# Mutating a minibinder against a cold-shock protein

The target is a cold-shock protein from Chloroflexota: MSEKETGTVKWFNAAKGFGFISREEGEDVFVHYSAITADGFRSLEEGQRVKFNIEETPKGLQAADVEIVGGGSGSETSGPTSFW

The starting design is a 94-residue minibinder: GYELIIEFVDKNGKAVFEIILRNDGNTYYIGAFRNGTPTFFGAKIKGSKFKVSNFVKLLKEIPKSFMIEMFKEAKEKGLKLKIEFFDLDKELQQ

Predicted complex (target, then binder):
């Protein structure tokens, strides 16, 4: 119950600051950039592995406390191969 | 897949209201925003090939209060309606 769920970023529109995370089971979940851990990386890339909590809200189902835990190739398109 | 973007923009081209609908070939997504802040969102209608009627269904799910505020503010401020439709597999053909 207290453990975060792991999923894969299905798509993320960096210009608009939102996207969706696919889950092992269940509906894809909305993620807004403000839900990403604030320590500097508030964007996501398709294919990144993330951990997050699910919140059911009147606005819809959303991810909270999103943290990148693996994968990620977004910075590689700009040069460096560092993780994130 | 297909993406439909409906915006009301101010005189500087800044989007005050946005409704973004997307079908990725499997799932339909919706996001509604006021000044970049999400007000309604979801992943709906799974396992469906693209149908325009499914975008219409999703538009009907947007809270009525958002729609009323959007049209009222658009009229008061003279916001311009902007609609864009993209084939996500063929964006170069837009």
């Amino acid at each position: 119950m207290s453990e975060k769920e792991t999923g894969t970023v299905k798509w993320f529109n960096a210009a608009k600051g939102f996207g969706f995370i696919s889950r092992e089971e269940g509906e894809d979940v909305f993620v807004h950039y403000s839900a990403i851990t604030a320590d500097g990386f508030r964007s996501l890339e398709e294919g990144q592995r993330v951990k997050f909590n699910i919140e059911e809200t009147p606005k819809g189902l959303q991810a909270a406390d999103v943290e990148i835990v693996g994968g990620g190739s977004g910075s590689e398109t700009s040069g460096p191969t560092s993780f994130w | 897949g297909y993406e439909l973007i409906i915006e009301f923009v101010d005189k500087n081209g800044k989007a005050v209201f946005e409704i973004i609908l997307r079908n990725d070939g499997n799932t339909y997504y919706i996001g509604a925003f006021r000044n970049g802040t999400p007000t309604f969102f979801g992943a709906k209608i799974k396992g469906s090939k693209f149908k325009v009627s499914n975008f219409v269904k999703l538009l009907k799910e947007i809270p009525k209060s958002f729609m009323i505020e959007m049209f009222k503010e658009a009229k008061e401020k003279g916001l311009k309606l902007k609609i864009e439709f993209f084939d996500l597999d063929k964006e170069l053909q837009q």

The site lies across the target's β-strands, where W11, F18, F20, F30 and H32 form an aromatic patch bordered by K10, K16, D28 and the stretch from K59 to Q62. The binder meets it with strands of its own.

All effects on binding described here, like the structures behind them, come from a structure prediction model and not from lab experiments. Each trial mutates the best design so far, called the reference.

## Trial 1: V56→I

Problem: Binder V56, in helix 1, has no lasting contact with the target. Does a slightly larger side chain matter here?

Solution: Predicted binding is essentially unchanged, and the reference stays. Isoleucine does not engage the target either.

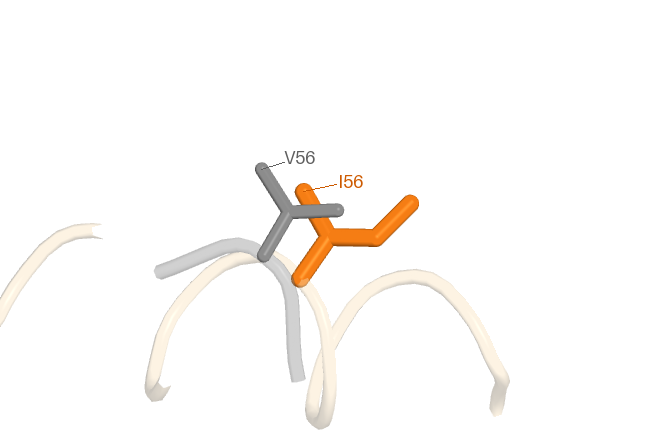
V56→I, with the old side chain gray and the new one orange; target residues, blue in close-ups, are too distant to appear here. Here and below, any dashes link polar atoms that lie close in one sampled model; the description keeps to bonds found in a majority of the models.

## Trial 2: T27→Q, F41→H, A43→L

Problem: In binder strand 4, F41 lies against target F30 and K59 through Q62, with a backbone-to-backbone hydrogen bond to K59, while A43 rests on target F20 and D28. Binder T27, in strand 3, grazes target K10 and D28. What happens when all three change?

Solution: Predicted binding is far weaker, and the mutations are dropped. The model cannot place the binder reliably. Polar histidine may fit its niche poorly, or leucine may crowd the interface, but the effects cannot be separated.

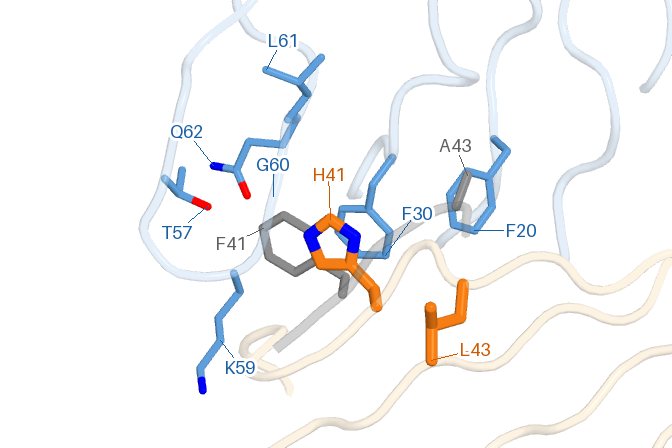
F41→H and A43→L, with target F20, F30, T57 and K59 through Q62.

## Trial 3: T39→I, G42→R

Problem: Also in binder strand 4, T39 brushes target K59, and G42 hardly reaches target F20. How do isoleucine and arginine fare?

Solution: The variant ranks higher and becomes the reference. I39 remains marginal, but R42 hydrogen-bonds to the backbone of target K59. Arginine's long reach and hydrogen-bond donors plausibly explain the gain, though neither mutation is tested alone.

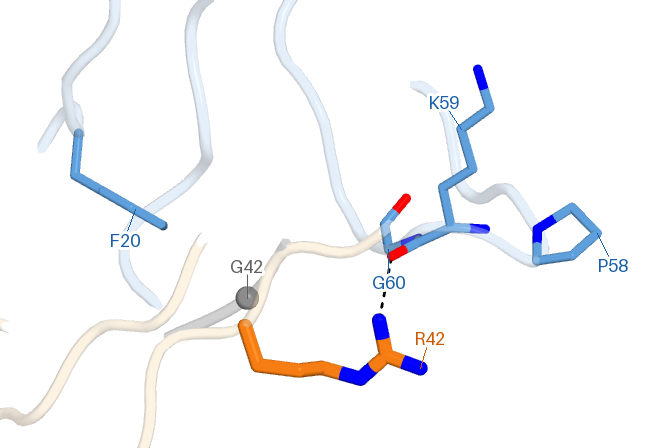
G42→R, with target F20, P58, K59 and G60.

## Trial 4: R22→K, F33→D, I39→N

Problem: Binder R22 (strand 2) leans on target W11, F33 (strand 3) covers target F18 and F30, and I39 skims target K59. Do lysine, aspartate and asparagine suit these spots?

Solution: This is a much poorer predicted binder, so the reference stands. No dependable pose emerges. A likely culprit is D33, since burying a charge against aromatic rings is costly, but the other mutations may contribute.

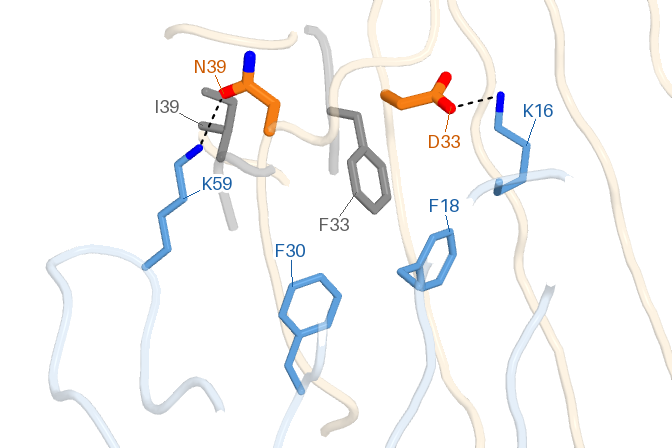
F33→D and I39→N, with target K16, F18, F30 and K59.

## Trial 5: F41→Q, A43→I

Problem: Binder F41 sits against target F30 and K59 through Q62, and A43 against target F20 and D28. What if they become a flexible amide and a branched hydrocarbon?

Solution: Predicted binding is sharply reduced, and neither mutation is kept. The binder's placement is again uncertain. As in trial 2, phenylalanine is lost while position 43 grows, and either change could be responsible.

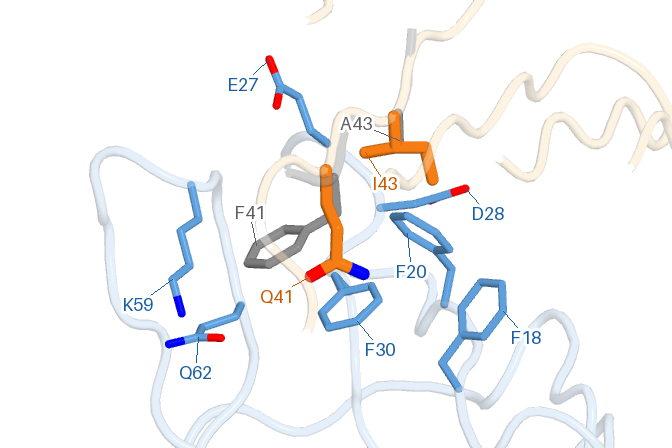
F41→Q and A43→I laid onto the reference pose, with target F18, F20, D28, F30, K59 and Q62.

## Trial 6: G31→V

Problem: Binder G31, in strand 3, makes no consistent target contact. What does adding a side chain do?

Solution: Predicted binding is improved, and V31 joins the reference. It nestles against target F18, F20 and F30, while binder F33 loses contact with target F30. This single mutation earns the credit, probably because valine, which suits β-strands, fills a gap over the aromatic patch.

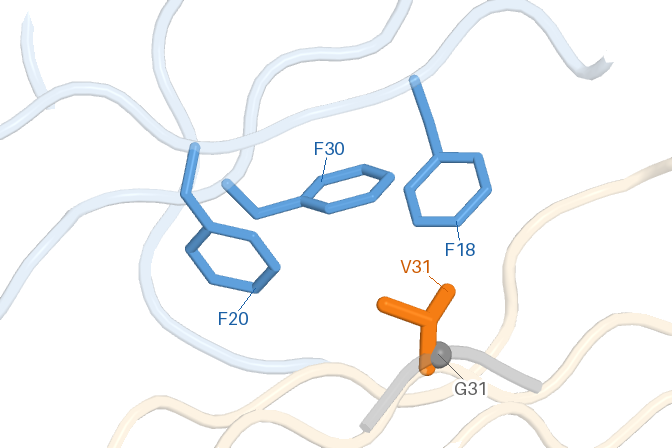
G31→V, with target F18, F20 and F30.

## Trial 7: D24→F, F40→L, A43→H

Problem: Binder D24 (strand 2) lightly touches target K10 and W11, F40 (strand 4) grazes target K59, and A43 meets target F20 and D28. How does this combination rank?

Solution: It ranks lower and is set aside. F24 presses against target K10 and W11, L40 stays peripheral, and binder R42 gains a hydrogen bond to the backbone of target P58. H43 contacts target E27 and D28, hydrogen-bonding to the latter's backbone, but loses target F20. Despite the added contacts, histidine may simply be too large here.

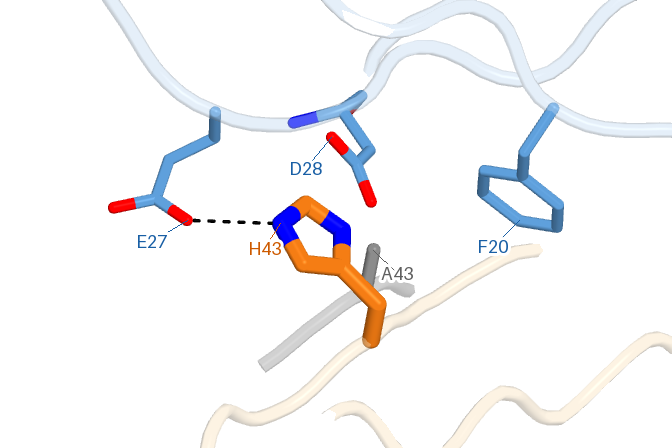
A43→H, with target F20, E27 and D28.

## Trial 8: D24→Q, F33→L, E73→I

Problem: Binder D24 just reaches target K10 and W11, F33 rests on target F18, and E73 (helix 2) is off the interface. What follows from removing two acids and trading a ring for leucine?

Solution: Predicted binding is stronger, and all three mutations carry forward. Q24 hydrogen-bonds to the backbone of target K10 and lies against W11. L33 still meets target F18, I73 makes no stable contact, and binder P38 loses its backbone hydrogen bond to target K59. Glutamine's extra reach is a possible explanation, but it is not isolated.

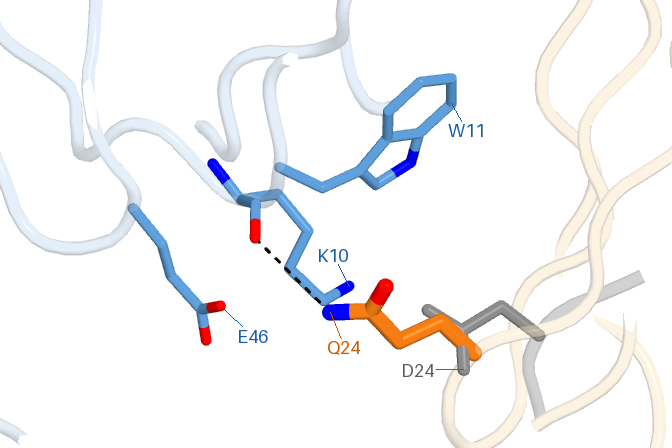
D24→Q, with target K10, W11 and E46.

## Trial 9: Q24→D, S65→P, L92→A

Problem: Binder Q24 engages target K10 and W11, whereas S65 (helix 2) and L92 (helix 3) have no regular partner on the target. What does restoring aspartate do alongside these helix mutations?

Solution: The variant ranks about level, so the reference keeps Q24. D24 returns to a glancing touch, and P65 and A92 stay off the target. Unless they mask a loss, trial 8's gain may owe more to L33 or I73 than to Q24.

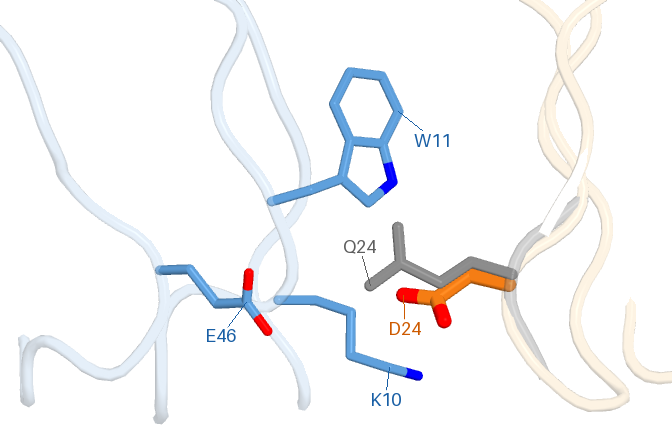
Q24→D, with target K10, W11 and E46.

## Trial 10: K90→E

Problem: Binder K90, in helix 3, has no persistent target contact. Does reversing its charge register?

Solution: Predicted binding hardly moves, and K90 stays. Glutamate finds no target partner either.

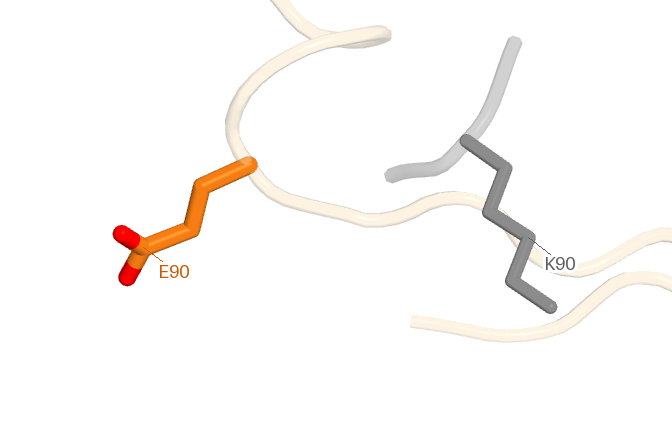
K90→E, with the old binder laid onto the new pose and no target residue near enough to draw.

## Trial 11: K75→R, E91→L

Problem: Binder K75 (helix 2) and E91 (helix 3) lie outside the interface. What comes of swapping one base for another and an acid for leucine?

Solution: The ranking is much the same, and the reference holds. Neither new side chain settles on the target.

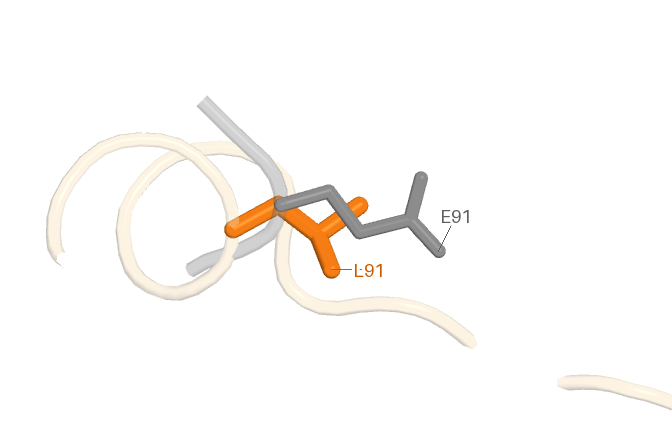
E91→L, with no target residue in range.

## Trial 12: F66→M

Problem: Binder F66, in helix 2, does not engage the target. Does flexible methionine make a difference?

Solution: The result is a comparable predicted binder and is not adopted. M66 is likewise hydrophobic and clear of the interface.

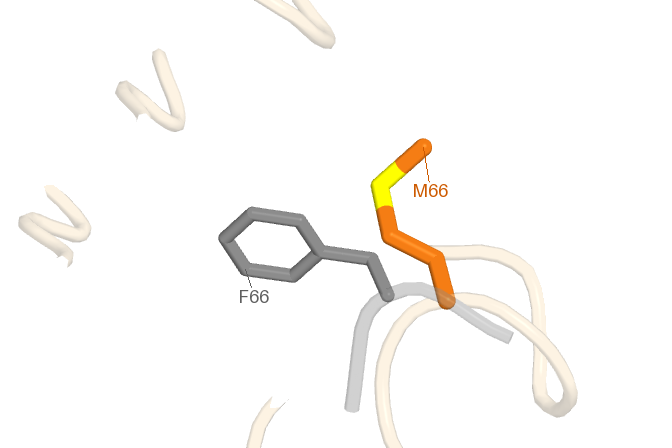
F66→M, with no target residue close enough to show.

## Trial 13: I20→V, I30→T, L92→R

Problem: Binder I20 (strand 2) contacts target K16 and F18, I30 (strand 3) brushes target F20, and L92 has no lasting contact. What do two smaller side chains and a new charge bring?

Solution: Predicted binding is roughly unchanged, leaving the reference in place. V20 keeps target F18 but loses K16, and T30 still brushes target F20. Salt bridges form from binder R92 to target E46 and from binder E7 to target K16. Gains and losses may cancel, or exposed salt bridges may be worth little.

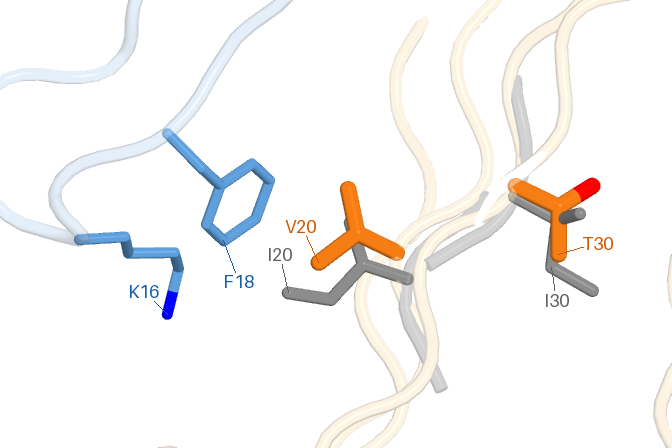
I20→V and I30→T, with target K16 and F18.

## Trial 14: A15→P

Problem: Binder A15 occupies a loop with no stable target contact. Does proline's rigidity matter?

Solution: The two designs rank alike, and alanine remains. P15 adds no target contact.

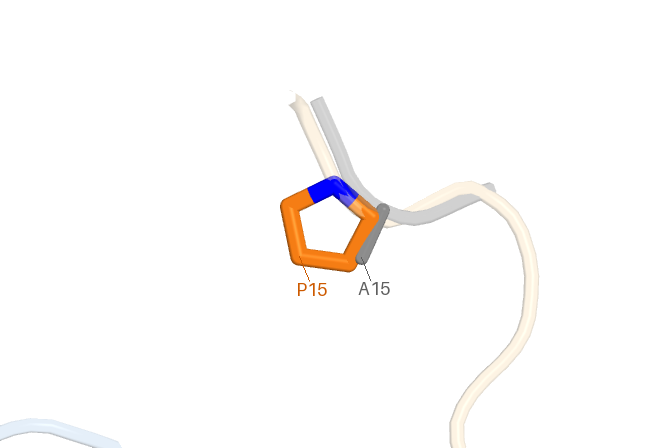
A15→P, with no target residue nearby.

## Trial 15: I5→N, V52→I

Problem: Neither binder I5 (strand 1) nor V52 (helix 1) holds on to the target. What if one turns polar and the other grows?

Solution: There is no real shift in predicted binding, and neither mutation is retained. Both positions remain outside the interface.

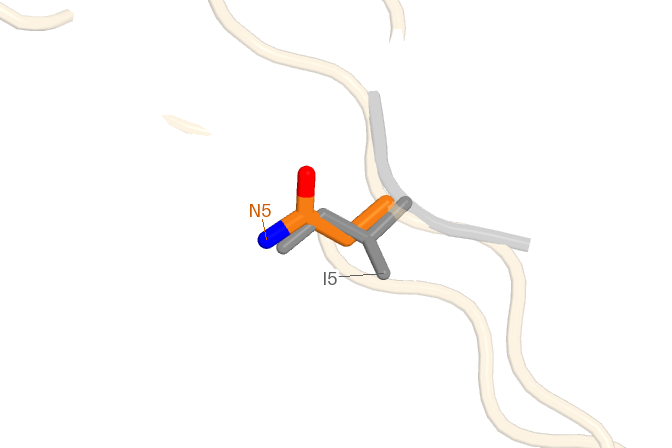
I5→N, with no target residue within drawing distance.

## Trial 16: K51→N, F71→L

Problem: Binder K51 (a loop) and F71 (helix 2) lack sustained target contacts. How does shedding a charge and a ring play out?

Solution: Predicted binding is about the same, and the reference is kept. Neither N51 nor L71 picks up a target partner.

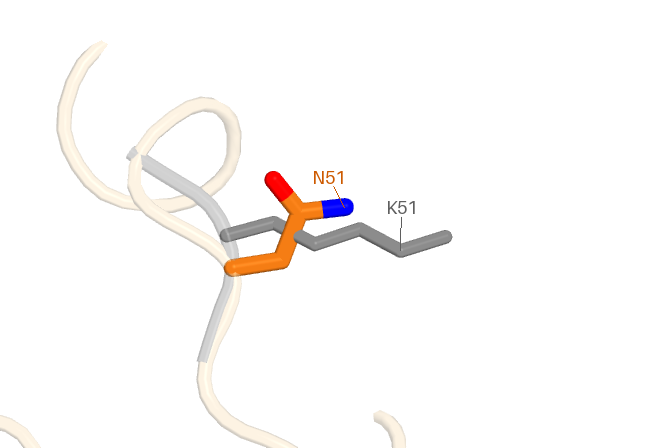
K51→N, with no target residue close enough to appear.

## The final design

The best design comes from trial 8: GYELIIEFVDKNGKAVFEIILRNQGNTYYIVALRNGTPIFFRAKIKGSKFKVSNFVKLLKEIPKSFMIEMFKIAKEKGLKLKIEFFDLDKELQQ

It carries D24→Q, G31→V, F33→L, T39→I, G42→R and E73→I. It is a far better predicted binder than the start, with a confidently modelled interface.

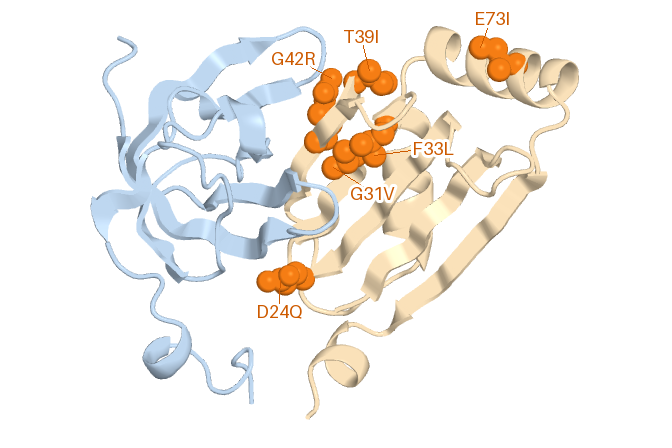
The final complex, with the target pale blue, the binder pale orange and side chains that differ from the start as orange spheres.

## What this target wants

The predictions favor hydrophobic cover for the target's aromatic patch. The clearest evidence is binder V31 on target F18, F20 and F30, flanked by binder I20, L33 and P38. They also favor keeping phenylalanine at binder position 41 and small alanine at 43, although neither is changed alone.

At the rim, the favored design uses long polar side chains. Binder R22 and Q24 lie on target W11, R42 reaches the backbone of target K59, and E18 pairs with target K16. Binder Y29, never mutated, combines both roles, meeting target W11 and F20 while hydrogen-bonding to K10 and D28.

The combined mutations suggest avoiding a charge at binder position 33, a polar replacement at 41 and bulk at 43. Mutations confined to positions outside the interface leave predicted binding about where it was.